# Reading a nanobody interface on a UPF0237 protein

The target is the UPF0237 protein GT601_13760 from Acidaminobacter sp., possibly just one domain of it. Its binding site consists mostly of strands bearing a mix of hydrophobic and polar side chains, with nearby loops and a little helix. The binder is a 114-residue nanobody.

Target sequence: MGAIQLKAVITVLGKDRPGIIAKIATALYEREVNIDDISQTIMQGLFTMVMIVDLGKLNTNIEELQAKMQEVENELGMQIRVKREEVFTAMHQI

Starting nanobody: QVQLVESGGGLVQAGGSLRLSCAASGSIGGIIMTGWYRQAPGKQRELVAAIVGEGELLYADSVKGRFTLSRDNAKNTVYLQMNSLKPEDTAVYYCNVRGLRVYWGQGTQVTVSS

Backbone model:
């Protein structure tokens, strides 16, 4: 097993509107979080996105990042969740 | 590789019912959306019904009150109960799952005769 990668998954769901990615990416930039991958789909006004991010240089902690994303969620009227990658992939819904 | 398998499509008279099933061949972790889309000839693929986030159900206006989406997590299966079918519901219906990856089924034909 190689070095532990400090990765998280950010999920975004809600009604499509301008500025979603910009607001999230800015919050990540300010915290020195790299975006490794984005998977986005917009269909009939429903915005869905999954981001894989690298927390290796995070200049705060995951709790603060989650709190910031709650703030963004409230501002945008979106559902935004931040989970460590291994927690996210262990969830089953189908 | 996990696959989505739809079943339950077919030919039915207007006013009839069909139940579509979508089963995953293995576990898909980290799902944020599971649902059904449809595409009629000459039209764009459109959302029919979805379970999003923490379980919120979304329906297209054209199917509200007639279609019911449900899931059985123990069977890794999602169902679309389609009642009071109309000729305009004729389409190929696709199961869709979104998480870290996006999965689509191959589609099942629903044909509603008048």
């Amino acid at each position: 097993m190689g070095a532990i990668q400090l990765k998280a998954v950010i999920t975004v769901l809600g009604k499509d509107r301008p500025g979603i990615i910009a607001k999230i990416a800015t919050a990540l930039y300010e915290r020195e979080v790299n975006i490794d991958d984005i998977s986005q789909t917009i269909m009939q006004g429903l915005f869905t996105m999954v981001m894989i991010v690298d927390l290796g240089k995070l200049n705060t902690n995951i709790e603060e990042l989650q709190a910031k994303m709650q703030e963004v969620e409230n501002e945008l009227g979106m559902q935004i969740r931040v989970k460590r990658e291994e927690v996210f992939t262990a969830m089953h819904q189908i | 590789q996990v696959q989505l398998v739809e079943s339950g499509g077919g030919l039915v008279q207007a006013g009839g019912s069909l139940r579509l099933s979508c089963a995953a061949s293995g576990s898909i972790g980290g799902i944020i959306m599971t649902g059904w889309y449809r595409q009629a000839p000459g039209k764009q693929r459109e959302l029919v019904a979805a379970i999003v986030g923490e379980g919120e159900l979304l329906y297209a206006d054209s199917v509200k009150g007639r279609f019911t989406l449900s899931r059985d997590n123990a069977k890794n299966t999602v169902y679309l109960q389609m009642n009071s079918l109309k000729p305009e519901d004729t389409a190929v219906y696709y199961c869709n799952v979104r998480g870290l990856r996006v999965y689509w089924g191959q589609g099942t034909q629903v044909t509603v005769s008048s």

Numbering runs sequentially along each chain and follows no antibody scheme. All structures and binding effects here are model predictions, with no experimental measurement behind them.

At the start, the binder's CDR1 lies against the target's Leu13, Phe88 and C-terminal tail. CDR2 makes a salt bridge to Arg81, CDR3 touches Val9, Ile52 and Phe88, and the framework meets Met43, Gln44 and Ile94. Each variant is compared with the current lead, initially this starting design.

## 1. Gly53Thr

Variant Gly53Thr, modelled against the target, shows essentially no change in affinity. The binder's Gly53, in CDR2, only grazes the target's Leu13 and Gln79, whereas threonine packs against Met91. The binder's Met33 and Val52 also reach Leu13, and its Thr34 hydrogen-bonds to the backbone of Ile94, but its Ile31 loses Gln93. These changes bring no net benefit, so glycine stays.

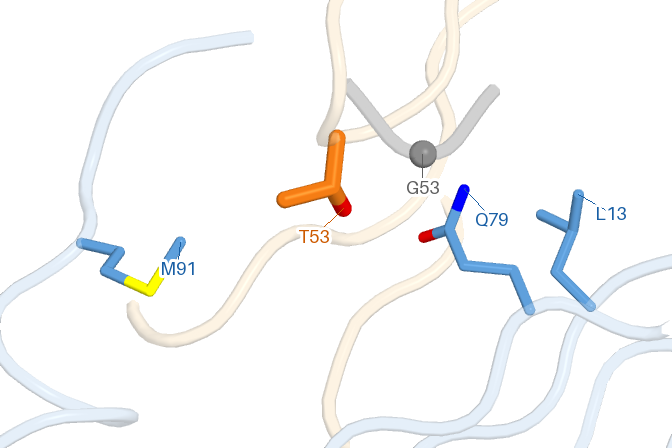
Gly53Thr with the target's Leu13, Gln79 and Met91, showing the old residue in gray, the new side chain in orange and target residues in blue. These views use one predicted model apiece and draw its polar contacts as dashes; the text counts only contacts that most of the models share.

## 2. Ile28Thr

In summary, Ile28Thr is a neutral change for predicted binding. This CDR1 position brushes the target's His92 and Gln93 with either side chain, and threonine also skims Met91. In the framework, Arg71 gains a hydrogen bond to the backbone of the target's Ile94, while Asn76 loses its packing there. Isoleucine's extra hydrophobic surface seems to contribute little, and the lead is unchanged.

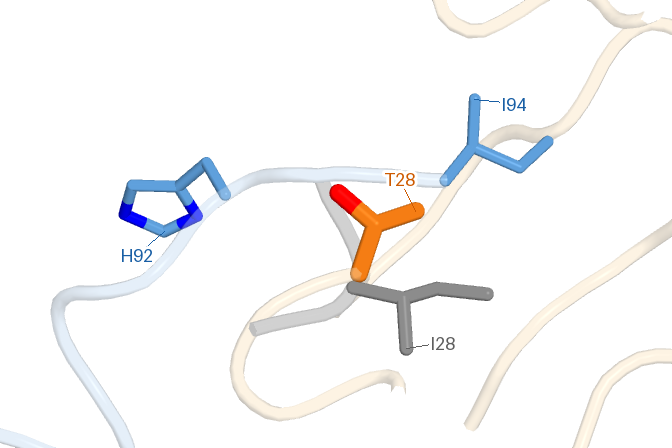
Ile28Thr with the target's His92 and Ile94.

## 3. Ile32Asp

Ile32Asp is predicted to be strongly affinity-reducing. The binder's Ile32, in CDR1, rests on the target's Thr11, Leu13 and Phe88, and with aspartate no reliable pose emerges. Burying a carboxylate on this largely hydrophobic patch would strip away its water without offering a countercharge, which probably explains the loss. Isoleucine stays.

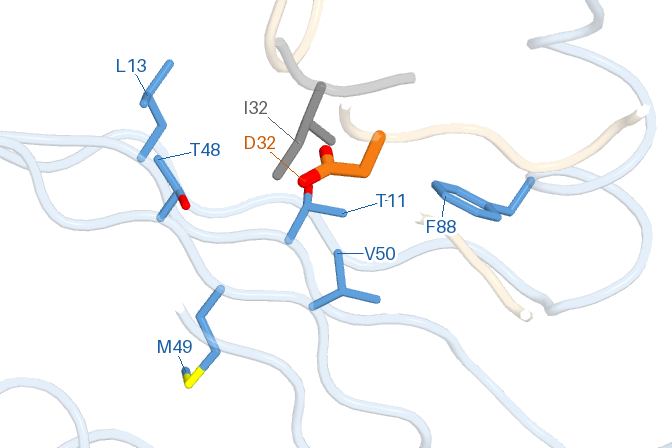
Ile32Asp with target residues including Thr11, Leu13, Val50 and Phe88.

## 4. Gly53Leu

The Gly53Leu variant, modelled with the target, seems to bind about as well as the current lead. Like threonine, leucine replaces glycine's faint contacts with packing on the target's Met91. Two quite different side chains now reach that methionine to no advantage, suggesting that the contact is worth little. The substitution is dropped.

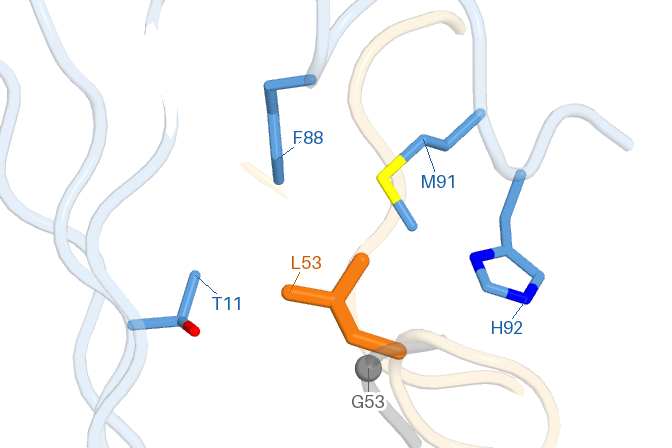
Gly53Leu with the target's Thr11, Phe88, Met91 and His92, the old binder laid onto the new pose.

## 5. Ile31Leu

Variant Ile31Leu leaves predicted affinity about where it was. Both isomers at this CDR1 position pack on the target's Gln93 and Ile94, although the framework's Val78 loses touch with Ile94. The target's tail appears indifferent to where this side chain branches, and the starting design remains the lead.

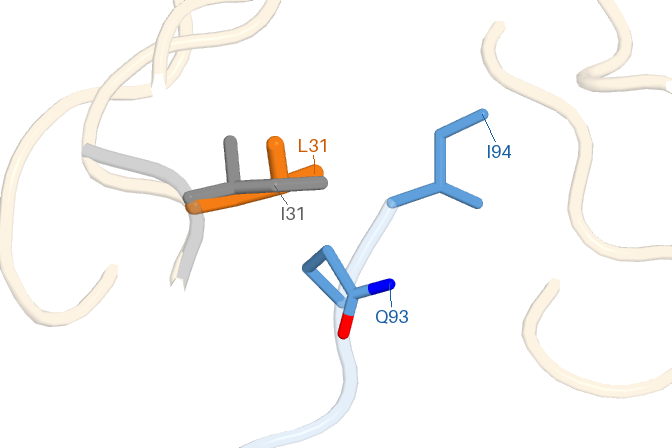
Ile31Leu with the target's Gln93 and Ile94.

## 6. Leu100Ser

Leu100Ser amounts to a setback for predicted binding. The binder's Leu100, in CDR3, lies on a hydrophobic cluster formed by the target's Val9, Ile52 and Phe88. The serine variant has no dependable pose, plausibly because a short, polar side chain cannot cover that cluster. Leucine is retained.

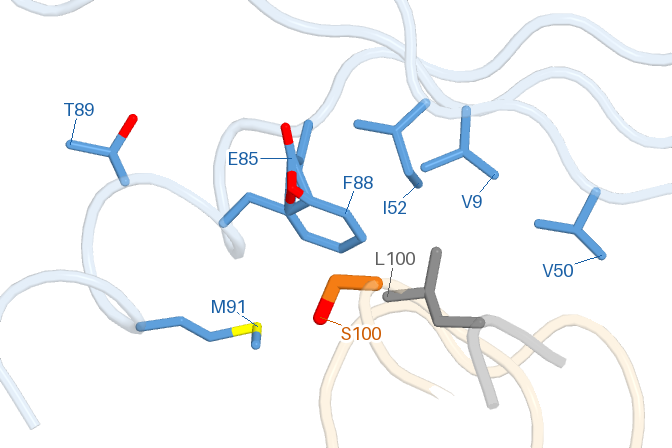
Leu100Ser with target residues including Val9, Val50, Ile52 and Phe88.

## 7. Leu100Pro

The prediction marks Leu100Pro as affinity-reducing. Leucine's packing on the target's Val9, Ile52 and Phe88 again gives way to an uncertain pose. Proline is nonpolar, but its ring has little reach and restricts the backbone, and either property could unsettle CDR3. It is not carried forward.

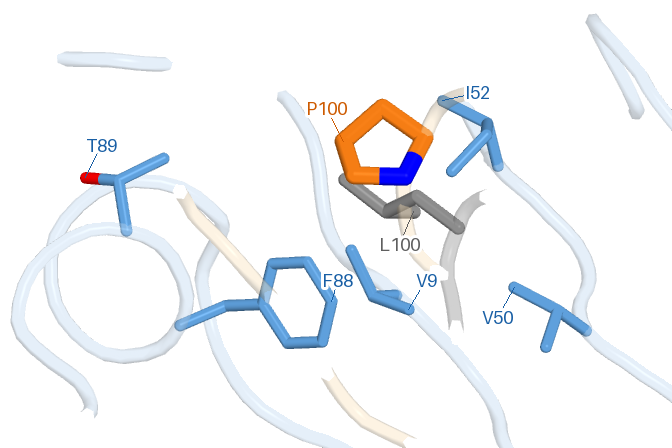
Leu100Pro with target residues including Val9, Ile52 and Phe88.

## 8. Leu100Tyr

Modelled in complex, Leu100Tyr appears to be a weaker binder. Tyrosine has ample size to cover the target's Val9, Ile52 and Phe88, yet this variant cannot be placed with confidence either. A flat ring tipped with a hydroxyl may fit poorly where a compact aliphatic group sat. The lead keeps Leu100.

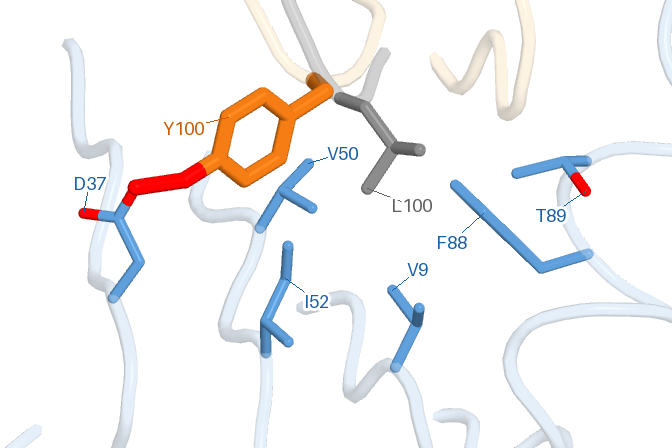
Leu100Tyr with target residues including Val9, Asp37, Ile52 and Phe88.

## 9. Met33Ser

Variant Met33Ser brings a predicted gain in affinity. In CDR1, methionine packs on the target's Leu46, while serine meets Met43 and the whole pose shifts. The binder's Ile32 exchanges Leu13 for Thr48, its Val52 takes up Leu13, and its Leu47 gains Met43. At the target's tail, Gly30 gives up a backbone hydrogen bond with Met91, and Ile31 leaves Ile94.

Removing a long side chain may let the nanobody settle more snugly on the strands, outweighing those losses. Met33Ser becomes the current lead.

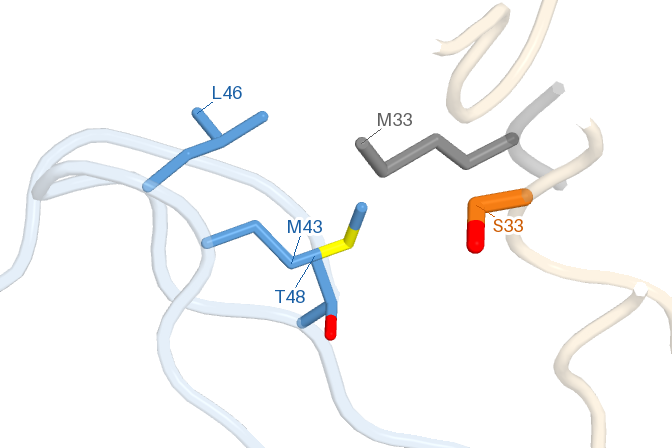
Met33Ser with the target's Met43, Leu46 and Thr48.

## 10. Gly30Lys

The verdict on Gly30Lys is a large predicted setback. In the shifted pose, CDR1's Gly30 sits in light contact with the target's Val9, Val50 and Phe88. With lysine, no convincing pose is found. A long, charged side chain may have no room beside these hydrophobic residues, or the loop may need glycine's backbone freedom. Glycine stays.

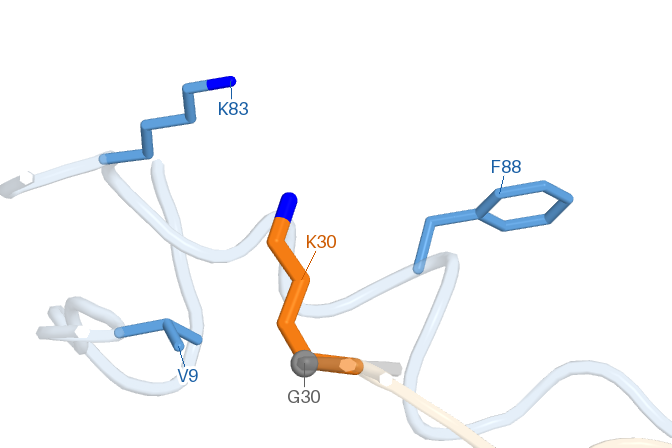
Gly30Lys with the target's Val9, Lys83 and Phe88.

## 11. Glu54Thr

Glu54Thr is computed to reduce affinity. The binder's Glu54, in CDR2, packs on the target's Gln79 and forms a salt bridge with Arg81. Threonine hydrogen-bonds to Gln79 and still touches Arg81, but cannot pair with its charge, and the binder's Val52 loses Met43. The new hydrogen bond is apparently insufficient compensation, so glutamate is kept.

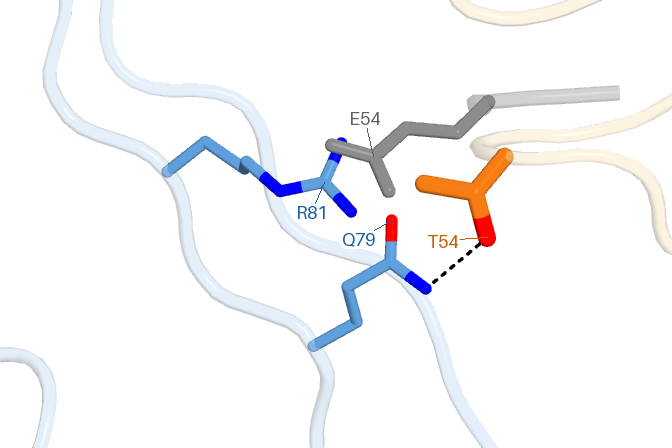
Glu54Thr with the target's Gln79 and Arg81.

## 12. Leu100Phe

The Leu100Phe variant seems to bind more weakly in the modelled complex. In the current lead, the binder's Leu100 packs on the target's Asp37, Ile38 and Ile52. Phenylalanine keeps Asp37 and Ile52 but trades Ile38 for Val50, while the binder's Val52 loses Met43. Together with the tyrosine result, this suggests that an aromatic ring is a poor shape here even without a hydroxyl. The lead stands.

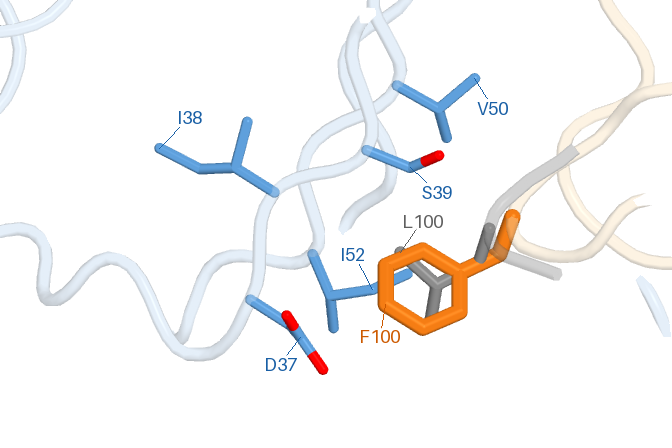
Leu100Phe with target residues including Asp37, Ile38, Val50 and Ile52.

## 13. Ile28Ser

Variant Ile28Ser registers a gain in predicted affinity. Isoleucine at this CDR1 position just grazes the target's His92, and serine just grazes Phe88, so the contacts do not explain the gain. Threonine was neutral here, but it was tried before the pose shifted, leaving open whether size or context makes the difference. The current lead is now Ile28Ser/Met33Ser.

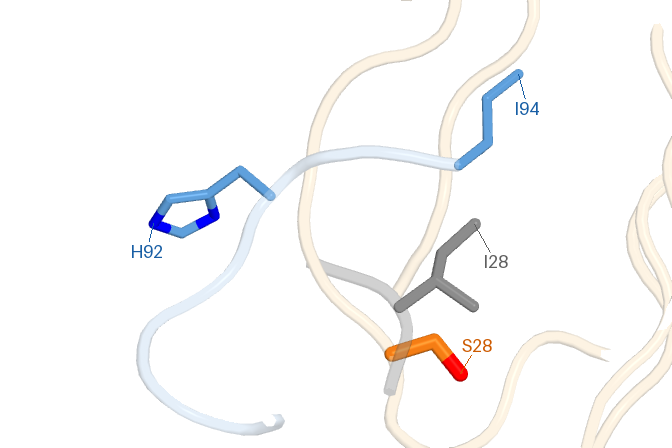
Ile28Ser with the target's His92 and Ile94.

## 14. Leu100Arg

Leu100Arg adds up to a major setback in predicted binding. Leucine covers the target's Asp37, Ile38, Val50 and Ile52. Arginine holds on to Ile52 alone and reaches Glu85 for a salt bridge, while the binder's neighboring Arg101 loses its salt bridge to Asp37. Swapping one ion pair for another probably does nothing to repay the lost packing, and leucine stays.

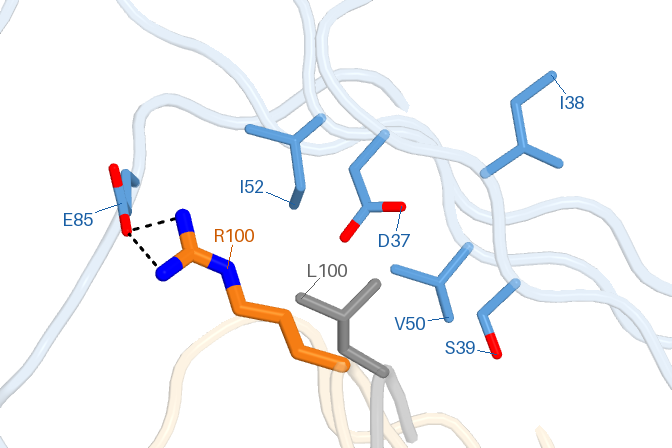
Leu100Arg with target residues including Asp37, Val50, Ile52 and Glu85.

## 15. Gly53Trp

Gly53Trp is modelled as sharply affinity-reducing. Where glycine skims the target's Leu13 and Gln79, tryptophan packs on Thr11, Leu13, Ile80 and Arg81. The pose moves, breaking the salt bridges from the binder's Glu54 to Arg81 and from its Arg101 to Asp37. Threonine and leucine were tolerated in the earlier pose, but this much larger ring seems to pry the present interface out of register. It is discarded.

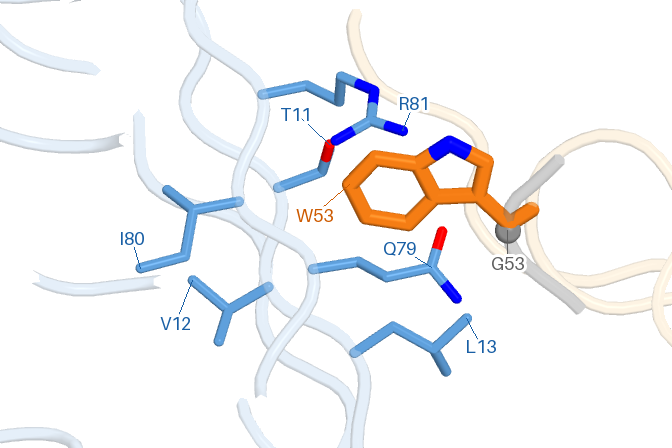
Gly53Trp with target residues including Thr11, Leu13, Ile80 and Arg81.

## 16. Leu58Tyr

In the modelled complex, Leu58Tyr looks like a weaker binder. CDR2's Leu58 packs on the target's Leu46, whereas tyrosine makes only glancing contact with Gln44. The binder's Arg71 gains Ile94, but its Ile32 loses Thr11. The ring appears unable to reproduce the fit of an aliphatic side chain here, so the lead is unchanged.

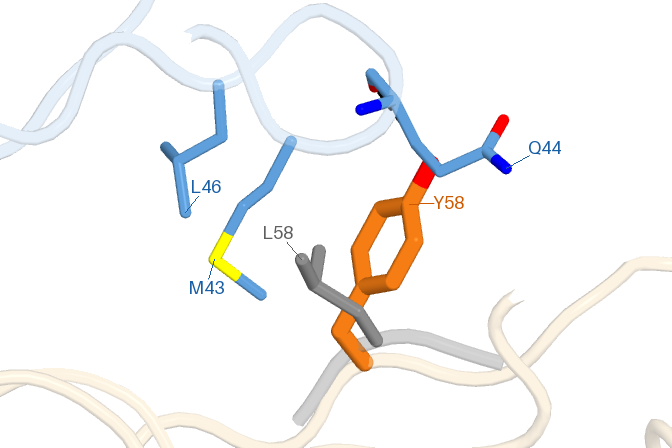
Leu58Tyr with the target's Met43, Gln44 and Leu46.

## 17. Leu100Ile

Variant Leu100Ile yields a gain in computed affinity. Both side chains pack on the target's Asp37, Ile38, Val50 and Ile52, so the partners alone cannot account for it. Isoleucine branches closer to the backbone, which may improve the fit or steady CDR3 while preserving leucine's size and hydrophobicity. Ile28Ser/Met33Ser/Leu100Ile becomes the current lead.

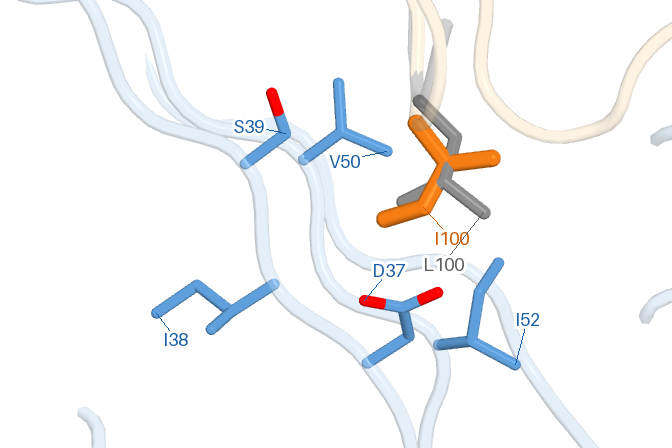
Leu100Ile with target residues including Asp37, Ile38, Val50 and Ile52.

## 18. Gly26Asp

Gly26Asp comes out as a setback for predicted affinity. Neither residue at this CDR1 position makes lasting contact with the target, though the binder's Glu54 loses its packing on Gln79. The contacts offer no direct explanation, but replacing a flexible glycine could alter the loop's shape. Glycine is kept.

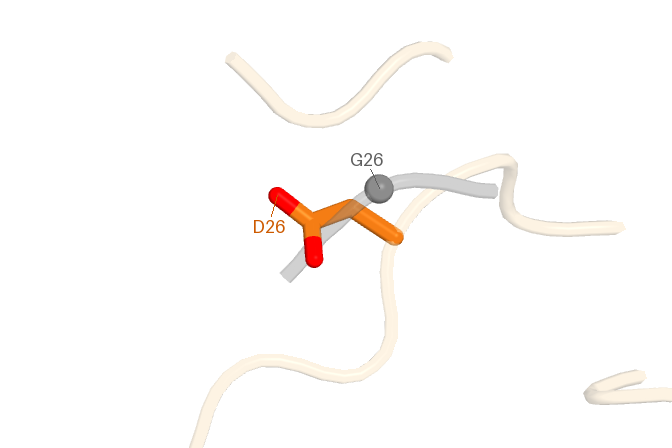
Gly26Asp, with no target residue close enough to be drawn.

## 19. Leu58Ile

Leu58Ile is predicted to be affinity-neutral. In the current lead, the binder's Leu58 touches the target's Met43 and Leu46, and isoleucine retains only Met43. Since tyrosine held neither and fared worse, some aliphatic packing in this area may be enough. The lead keeps leucine.

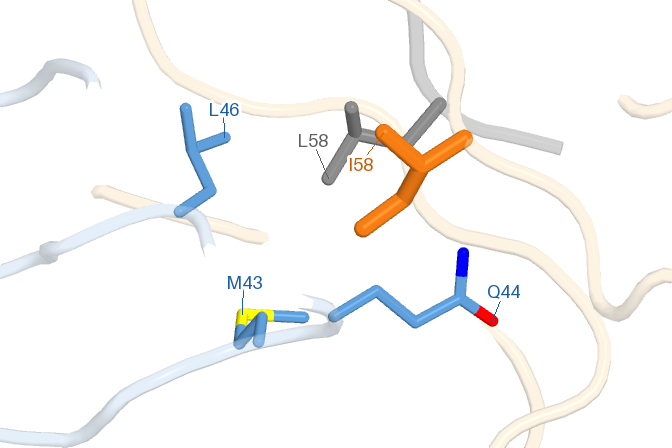
Leu58Ile with the target's Met43, Gln44 and Leu46.

## What this target wants from a binder

The best design is Ile28Ser/Met33Ser/Leu100Ile. It is predicted to bind far better than the starting nanobody, with moderate confidence in the modelled interface.

Final nanobody: QVQLVESGGGLVQAGGSLRLSCAASGSSGGIISTGWYRQAPGKQRELVAAIVGEGELLYADSVKGRFTLSRDNAKNTVYLQMNSLKPEDTAVYYCNVRGIRVYWGQGTQVTVSS

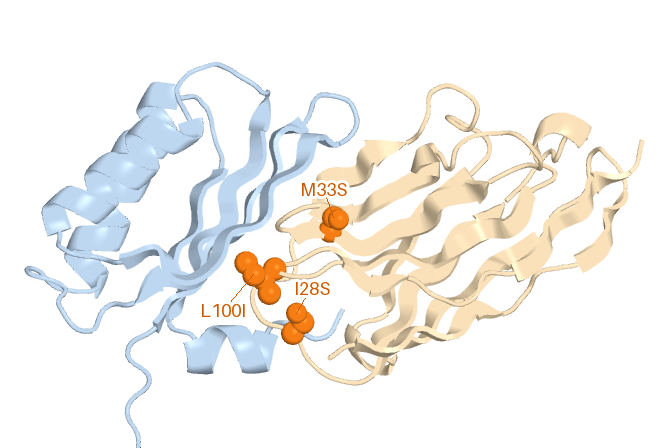
The whole final complex, with the target in pale blue, the binder in pale orange and the side chains that differ from the start as orange spheres.

The predictions favor compact aliphatic side chains on the target's strands. The binder's Ile32 covers Thr11, Thr48 and Val50, and its Ile100 covers Asp37, Ile38, Val50 and Ile52. Position 100 is especially selective, with only isoleucine outdoing leucine among the residues tried. The target's Met43 gathers the binder's Ser33, Leu47, Val52 and Leu58, and position 58 accepts either leucine or isoleucine.

Around that packing, the models favor complementary charges: the binder's Glu54 against Arg81 and its Arg101 against Asp37, although Arg101 itself was never varied. They also prefer small residues in much of CDR1, with serine at 28 and 33 and glycine left at 26 and 30. Extra contact with the target's Met91 brings no predicted reward.

The substitutions to avoid, by these predictions, are aspartate at binder positions 26 and 32, lysine at 30, tryptophan at 53, loss of the negative charge at 54, tyrosine at 58, and serine, proline, arginine or an aromatic ring at 100.